Substitutions in a minibinder against Flaviflexus UDP-glucose 4-epimerase

The starting design was a helical minibinder of 86 residues, modelled against UDP-glucose 4-epimerase from Flaviflexus. Every structure and effect described here was predicted, and none rests on a measurement.

Target sequence: MRVGVIGARGFIGTALTAALESAGHEAVPFTQEHPITSPEGRKAANGLDGAVWVASSSTPASVGQHPETADAELDLFRESLAAMADLDIARFILVSSGGTVYGSAPAPSSEEDELAPVNAYGRLKAQMEGIAREQRPDSTILRLSNVYGPGQLAKGGQGVLGHWLDAIINGRRPVIFGDPAVARDYVFVGDCADAIIAALATDRSIGATINIGSGEPTSLCSLLDIVAQVTGRQIDPIIDEGRPFDNSSTWLRIDRARDLLGWRPSTSLVDGVRAMWDWKVGR

Starting binder sequence: GSLKELFNELLEFIFELLGDSDFTYDIFEHLAFFRDDHSEVGDDEGPSDELYDELIDKLRELFEDNGIDQDILDDVLDFVREFQGR

Backbone model:
Amino acid sequence: MRVGVIGARGFIGTALTAALESAGHEAVPFTQEHPITSPEGRKAANGLDGAVWVASSSTPASVGQHPETADAELDLFRESLAAMADLDIARFILVSSGGTVYGSAPAPSSEEDELAPVNAYGRLKAQMEGIAREQRPDSTILRLSNVYGPGQLAKGGQGVLGHWLDAIINGRRPVIFGDPAVARDYVFVGDCADAIIAALATDRSIGATINIGSGEPTSLCSLLDIVAQVTGRQIDPIIDEGRPFDNSSTWLRIDRARDLLGWRPSTSLVDGVRAMWDWKVGR
Amino acid sequence: GSLKELFNELLEFIFELLGDSDFTYDIFEHLAFFRDDHSEVGDDEGPSDELYDELIDKLRELFEDNGIDQDILDDVLDFVREFQGR
Repeated sequence: MRVGVIGARGFIGTALTAALESAGHEAVPFTQEHPITSPEGRKAANGLDGAVWVASSSTPASVGQHPETADAELDLFRESLAAMADLDIARFILVSSGGTVYGSAPAPSSEEDELAPVNAYGRLKAQMEGIAREQRPDSTILRLSNVYGPGQLAKGGQGVLGHWLDAIINGRRPVIFGDPAVARDYVFVGDCADAIIAALATDRSIGATINIGSGEPTSLCSLLDIVAQVTGRQIDPIIDEGRPFDNSSTWLRIDRARDLLGWRPSTSLVDGVRAMWDWKVGR
Repeated sequence: GSLKELFNELLEFIFELLGDSDFTYDIFEHLAFFRDDHSEVGDDEGPSDELYDELIDKLRELFEDNGIDQDILDDVLDFVREFQGR
């Protein structure tokens, strides 16, 4: 397959590109500098079998300080869908965020649950889902949980694992904000890339919304135990009782990914954290 | 006010200005490191003027490193100085 990767230089885009090439497919990159809507982008997009939107506006402007930036991203998304329709691209996948679009509702979150995003990123992704359903109802929407792994840079949103591993490298104590019993769903970036490829390979994903995650809650204290195991370090975290961060536990129901894609997470959290650690210390 | 009270109010003020973002998390993480480095200041004791000066210097560094607008930094520094005057 020739597959357009929109957001190719981002964290997930880089992992997806590598996974596509390893599977014998051609990854065709699109970036903010070279968008699919440009004359050059339209030429590069000719003959694509599918396209995947993995672009993320994780800049300071995308976090609610500059609402006009979010509107511009939505306009570009609408224009990109129109360009792909003109080019007769058969398959389209939107990568959304199962970690942010469901909000603080009781877990596990199912794809039938109402969306209740509580931050600017989650609101943006929920709006993109709505645009996709309106403009291109055959889109596949993949709601990823908290993605982690090699290639996750600070500018791209490290998440808690990135911050903890950097703290350990720099001789600092990892920080837990709030209750260490709070749990999240952590999915390895390579497994996410495999889910995207599986979705491209089947007509069963057409028009579907599918959670992609580990399907298991992992508390912050359990995650830190894994970090200690992987790094071989004794870890005494700073527990910061500051109240601004959400203390509700969130994780995804992933039965639909199994049923429609034949997909399961294949990377244990220990092995995934080890891969991320090896990548950070080798940099 | 106490060091604990200062940090609770400071983090809330920063969150209101910057929202839930990765650079807000980075700022909060390094402020936790700063507080940990000064852990011998009792929770019931007020911070010294020297500690306030150190905190202000740290906030300048963190906001510059994250590319945050000077006007937002000035608001945060004003908040810290107002708290110092209590």

The binder lay with its second helix along the target. In the middle of that helix, Tyr25 and Phe28 shared an aromatic patch formed by target Phe177 and Phe245, while Asp22 and Glu29 hydrogen-bonded to target His163. Farther along, binder Ala32 and Phe33 covered target Val175, and binder Asp36 and Asp37 formed salt bridges with target Arg173 and Arg172, respectively. Binder Phe23 reached target Pro60, and Phe15, from helix 1, leaned on target Pro244.

1. The first mutant was S21F/F28V/F33E. Binder Ser21, in a loop, had no lasting target contact; Phe28 lay against target Phe177, Pro244 and Phe245, and Phe33 against target Arg172 and Val175. Predicted binding was greatly reduced relative to the start, and no reliable bound arrangement emerged. Removing two rings and bringing a charge to a largely nonpolar contact probably hurt, though the three effects could not be separated.

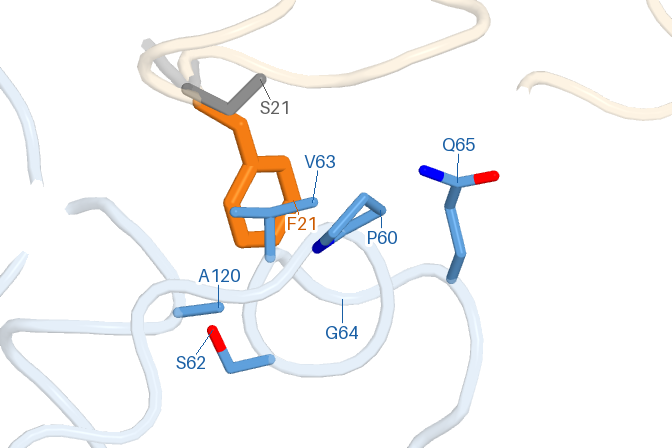
S21F, overlaid on the earlier design's pose, with the old side chain gray, the new one orange and target residues including Pro60, Ser62 and Gln65 blue. Only one of the repeated predictions is pictured each time, with dashes for its possible hydrogen bonds; the text counts only contacts that most of the models share.

2. D22N/D37N/I72F changed two acids in helix 2 and a residue in helix 4. Binder Asp22 had met target Gly157 and His163, Asp37 had paired with target Arg172, and Ile72 had grazed target Gln65. The predicted effect was strongly negative. The binder could not be placed with confidence. Asparagine has roughly the shape of aspartate but no charge, so lost electrostatic attraction was one possible cause, and the added bulk at position 72 another.

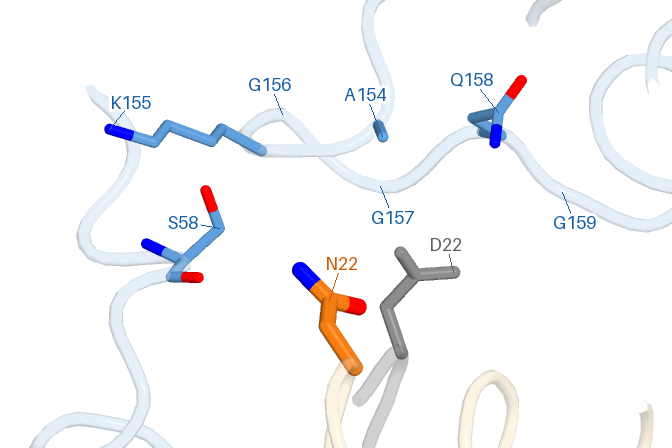
D22N, overlaid on the earlier design's pose, near target Lys155, Gly156, Gly157 and Gln158.

3. L11F enlarged a helix 1 leucine that had only brushed target Asp240. Predicted binding was essentially unchanged, and the start remained the best design so far. The new ring rested against Asp240, but a nonpolar group has little to offer a carboxylate, which may be why the closer contact brought no benefit.

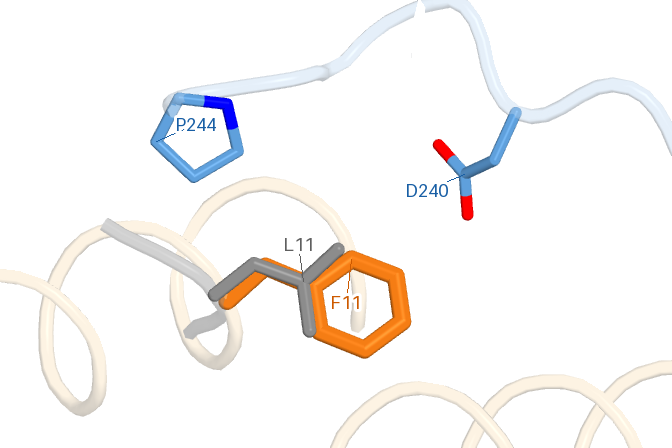
L11F beside target Asp240 and Pro244.

4. F33S replaced the helix 2 ring that lay on target Arg172 and Val175, at a position whose contacts also included a backbone hydrogen bond to Arg172. This substitution sharply reduced predicted binding and left no dependable model of the complex. Serine keeps the same backbone atoms but cannot cover a valine or the long aliphatic stem of an arginine, so the ring's packing was probably what mattered.

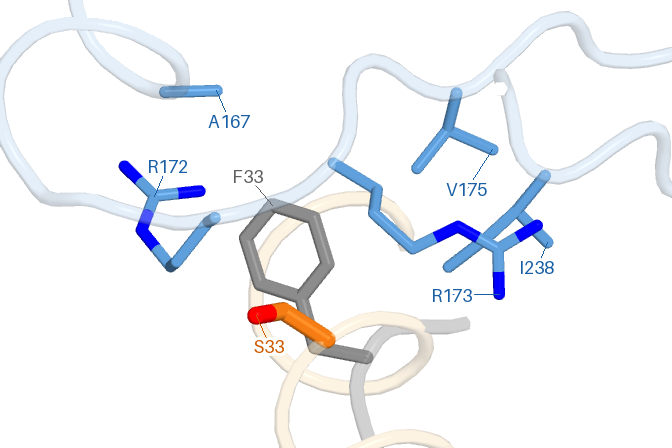
F33S among target Ala167, Arg172, Arg173, Val175 and Ile238.

5. L11Q put an amide in place of the helix 1 leucine at the edge of target Asp240. Predicted binding improved, and this mutant became the best design so far, with Gln11 carried forward. The glutamine hydrogen-bonded to Asp240, and binder Ser21 gained a contact with target Ala61. Neither leucine nor phenylalanine has a side-chain donor, so the gain likely came from giving the acid a polar partner.

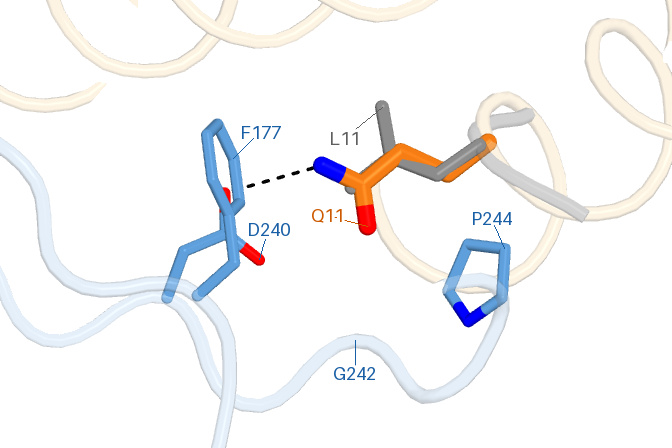
L11Q with target Phe177, Asp240, Gly242 and Pro244.

6. Y25N exchanged the helix 2 tyrosine that sat among target His163, Phe177 and Phe245. Against the L11Q design, the predicted effect was large and negative. Asn25 made a hydrogen bond to target Arg243, but the tyrosine's packing was gone, and binder Phe28 also lost touch with target Phe245. The new polar bond apparently could not repay the loss of a broad aromatic surface.

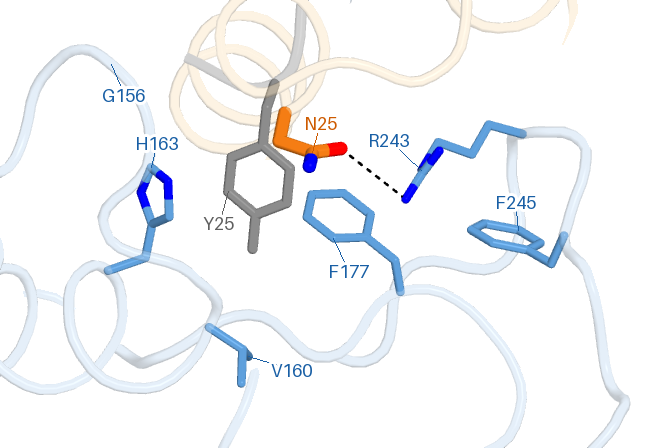
Y25N with target His163, Phe177, Arg243 and Phe245.

7. Y25A put a methyl group where the same tyrosine had met target His163, Phe177 and Phe245. Predicted binding was greatly reduced, and the binder's position became uncertain. With both a small polar and a small nonpolar replacement faring badly, the simplest reading was that this site needed a large side chain to span its three rings.

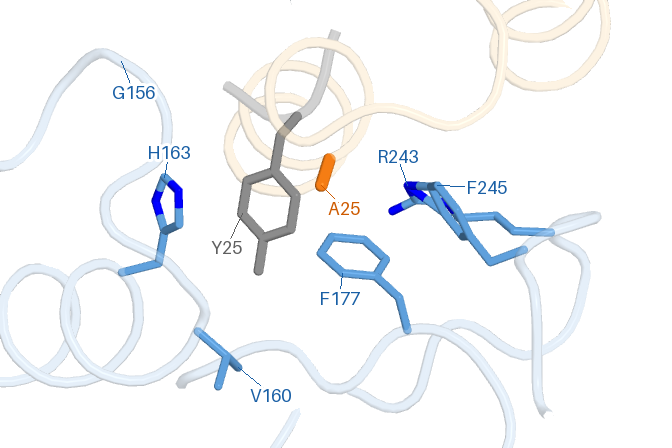
Y25A with target Val160, His163, Phe177 and Phe245.

8. D36R reversed the charge of a helix 2 aspartate that formed a salt bridge with target Arg173 and also touched target Ile238. A steep reduction in predicted binding followed. No trustworthy complex was available to inspect, but the substitution would have turned an attractive pair into two neighboring positive charges. Arginine's greater size may have added to the cost.

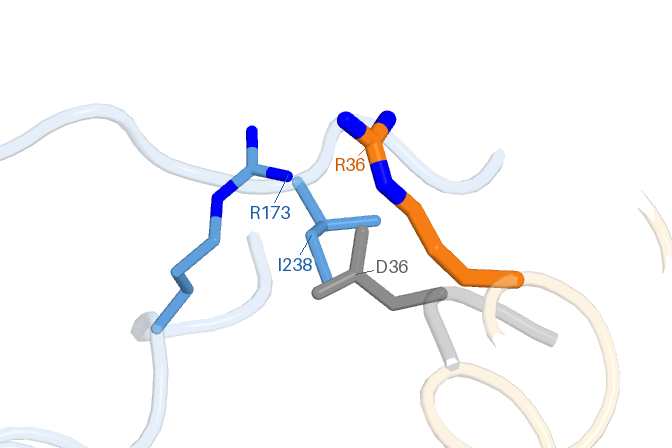
D36R beside target Arg173 and Ile238.

9. D69Q altered a binder loop residue that had no consistent partner on the target. It left predicted binding about the same and was not kept. Gln69 reached target His66 with a hydrogen bond, while binder Ser21 and Phe23 both lost contact with target Ala61. The gain and the losses may have cancelled, a reason to judge any new bond together with the rest of the interface.

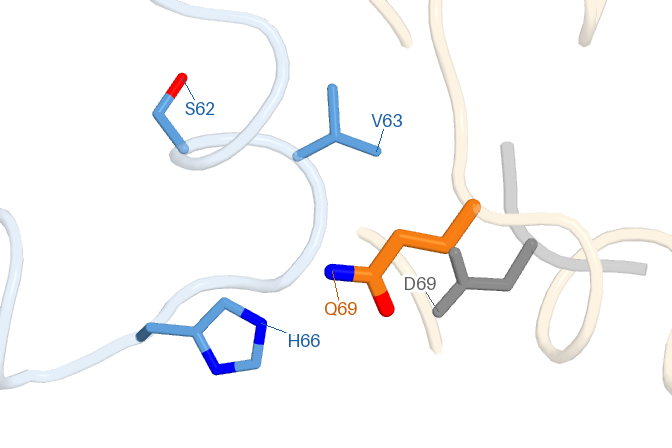
D69Q near target Ser62, Val63 and His66.

10. F15M swapped the helix 1 ring resting on target Pro244 for a flexible, sulfur-containing chain. The predicted effect was neutral, so the L11Q design stayed in place. Met15 lay against the same proline, suggesting that nonpolar contact was enough here and an aromatic ring was optional.

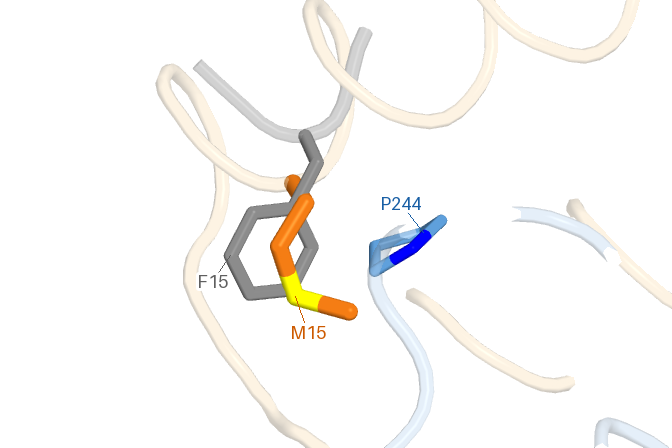
F15M beside target Pro244.

11. F28V/F33M/D69L combined two helix 2 substitutions with one in a loop. Binder Phe28 had contacted target Phe177, Pro244 and Phe245, Phe33 had covered target Arg172 and Val175, and Asp69 had no regular contact. Predicted binding fell steeply, and the model gave no clear placement. All three new residues were nonpolar, which hinted that size and shape mattered as well as hydrophobicity, although no one substitution could be blamed.

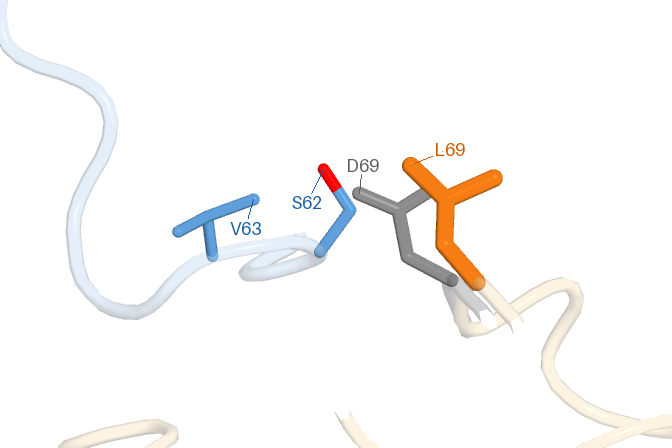
D69L, overlaid on the earlier design's pose, near target Ser62 and Val63.

12. A32G removed the helix 2 methyl group that faced target Val175. The predicted effect was strongly negative, with no convincing bound structure. Glycine may have left a gap in a close-fitting part of the interface. It also tends to destabilize helices, and this helix carried most of the contacts, so either effect or both could have been responsible.

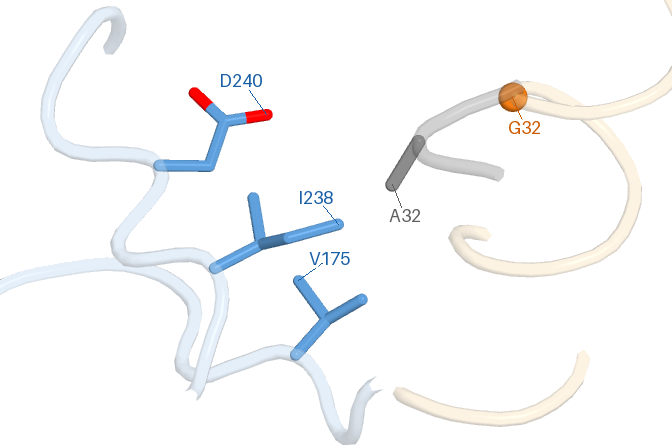
A32G with target Val175, Ile238 and Asp240.

13. D26H replaced a helix 2 aspartate that just reached target His163. Predicted binding was effectively unchanged, and the substitution was dropped. His26 settled against His163 and binder Phe15 picked up target Phe245, while binder Ser21 moved off target Ala61. The contacts seemed to have been redistributed without net benefit.

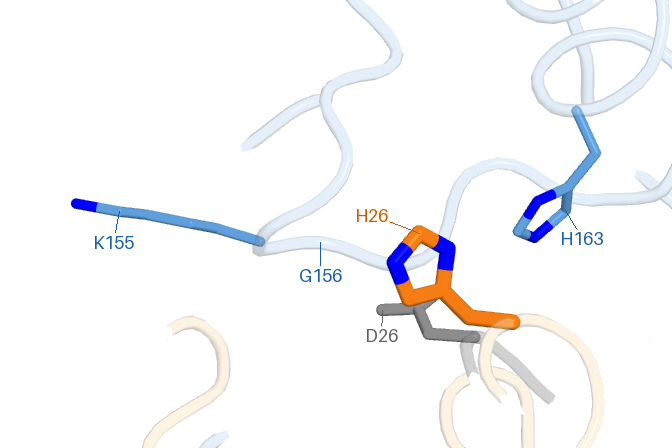
D26H near target Lys155, Gly156 and His163.

14. F23V put a smaller, branched side chain near the start of helix 2, where the phenylalanine touched target Ala61 in the L11Q design. The predicted effect was positive, making L11Q/F23V the best design so far. Val23 kept the Ala61 contact, and binder Phe15 gained one with target Phe245. A compact residue may have let the binder seat more comfortably, but that same Phe15 contact had appeared with D26H to no advantage, so the contacts did not fully explain the result.

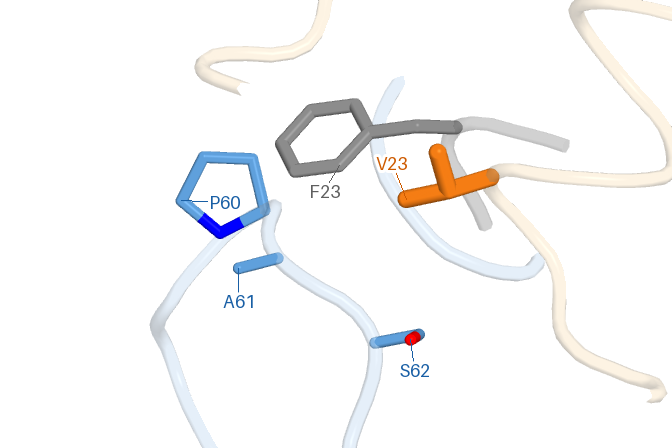
F23V beside target Pro60, Ala61 and Ser62.

15. E16D shortened a helix 1 acid that made no sustained contact with the target. Predicted binding stayed level with L11Q/F23V, which remained the best design so far. Asp16 was likewise clear of the target, although binder Asp69 gained a hydrogen bond to target His66. The outcome was consistent with a small, charge-preserving change outside the interface.

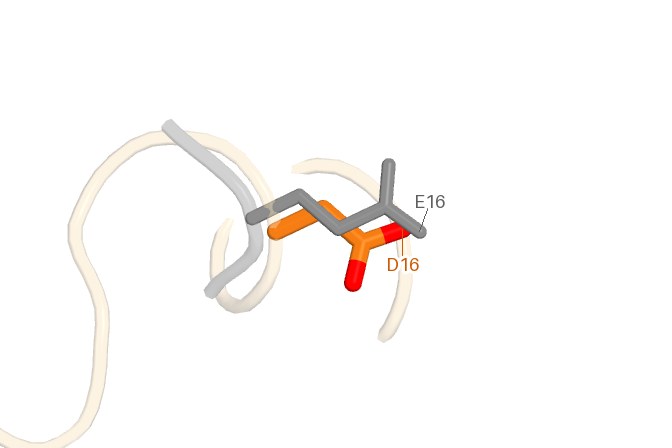
E16D, with no target residue close enough to be drawn.

16. D69L, this time alone, replaced the loop aspartate, which by then lightly touched target Gln65 and His66. Predicted binding was reduced, and the mutant was set aside. Leu69 lay against His66 and made a backbone hydrogen bond to Gln65, and binder Asp26 gained contact with target His163. However, binder Phe15 and Thr24 both left target Phe245, and binder Asp22 lost its hydrogen bond to the backbone of target Gly157. Since glutamine had been tolerated, this polar edge may have suited leucine less well, or accommodating it may have shifted the binder.

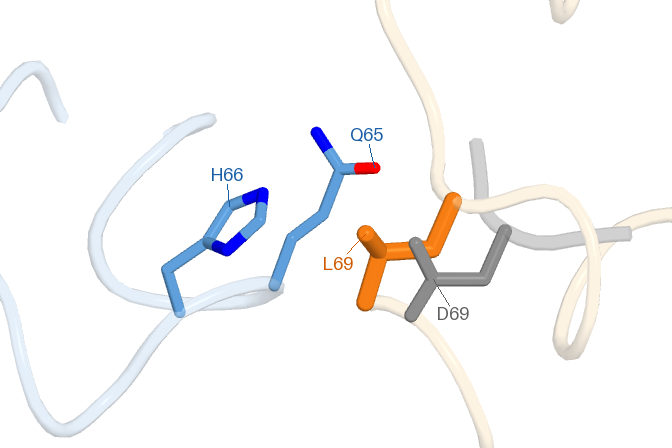
D69L beside target Gln65 and His66.

17. F15M/E16D/E29V joined two helix 1 substitutions with one in helix 2. Binder Phe15 had rested on target Pro244 and Phe245, Glu16 had no stable contact, and Glu29 had touched and hydrogen-bonded to target His163. Predicted binding improved over L11Q/F23V, and all three were kept. Met15 preserved both contacts, Asp16 stayed free, and Val29 met target Phe177. Binder Val23 gained target Pro60 and binder Asp26 gained target His163, while the links from binder Asp22 to the target Gly157 backbone and from binder Thr24 to target Phe245 were lost. Extra nonpolar packing by Val29 was a plausible explanation, as F15M and E16D had each been neutral alone. E29V was never tested separately, though, so the credit belonged to the combination.

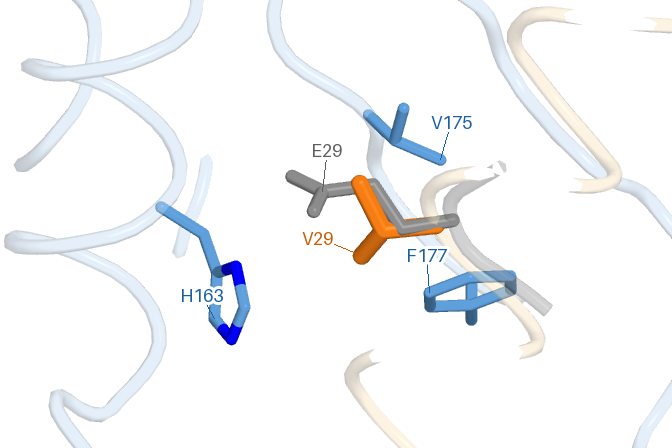
E29V with target His163, Val175 and Phe177.

The best design overall was L11Q/F15M/E16D/F23V/E29V. Its predicted binding was greatly improved over the start, and its interface was modelled with confidence.

Final binder sequence: GSLKELFNELQEFIMDLLGDSDVTYDIFVHLAFFRDDHSEVGDDEGPSDELYDELIDKLRELFEDNGIDQDILDDVLDFVREFQGR

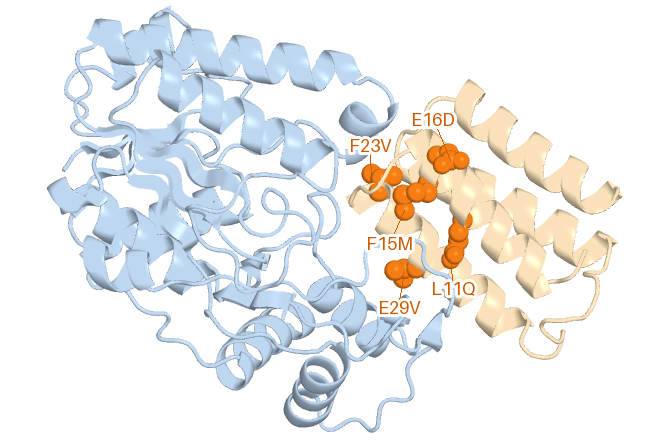
The whole final complex, with the target pale blue, the binder pale orange and the side chains that differ from the start as orange spheres.

The predictions favored a binder whose second helix presented a closely fitted nonpolar face. Binder Tyr25 lay among target His163, Phe177 and Phe245, Ala32 against target Val175, and Phe33 across target Ala167, Arg172 and Val175; shrinking any one of them was very costly. An acid at binder position 36, opposite target Arg173, was strongly preferred to arginine. Binder Phe28, Asp22 and Asp37 also looked worth keeping, although they were changed only in combinations.

Around that core, the predictions favored a hydrogen-bond donor at binder position 11 for target Asp240 and a compact nonpolar residue at 23 beside target Pro60 and Ala61. Either phenylalanine or methionine served at 15, and valine at 29 suited the final combination. The changes to avoid were small replacements for the central aromatics, glycine at 32, a positive charge at 36, and leucine at 69, where the binder's loop met polar target Gln65 and His66.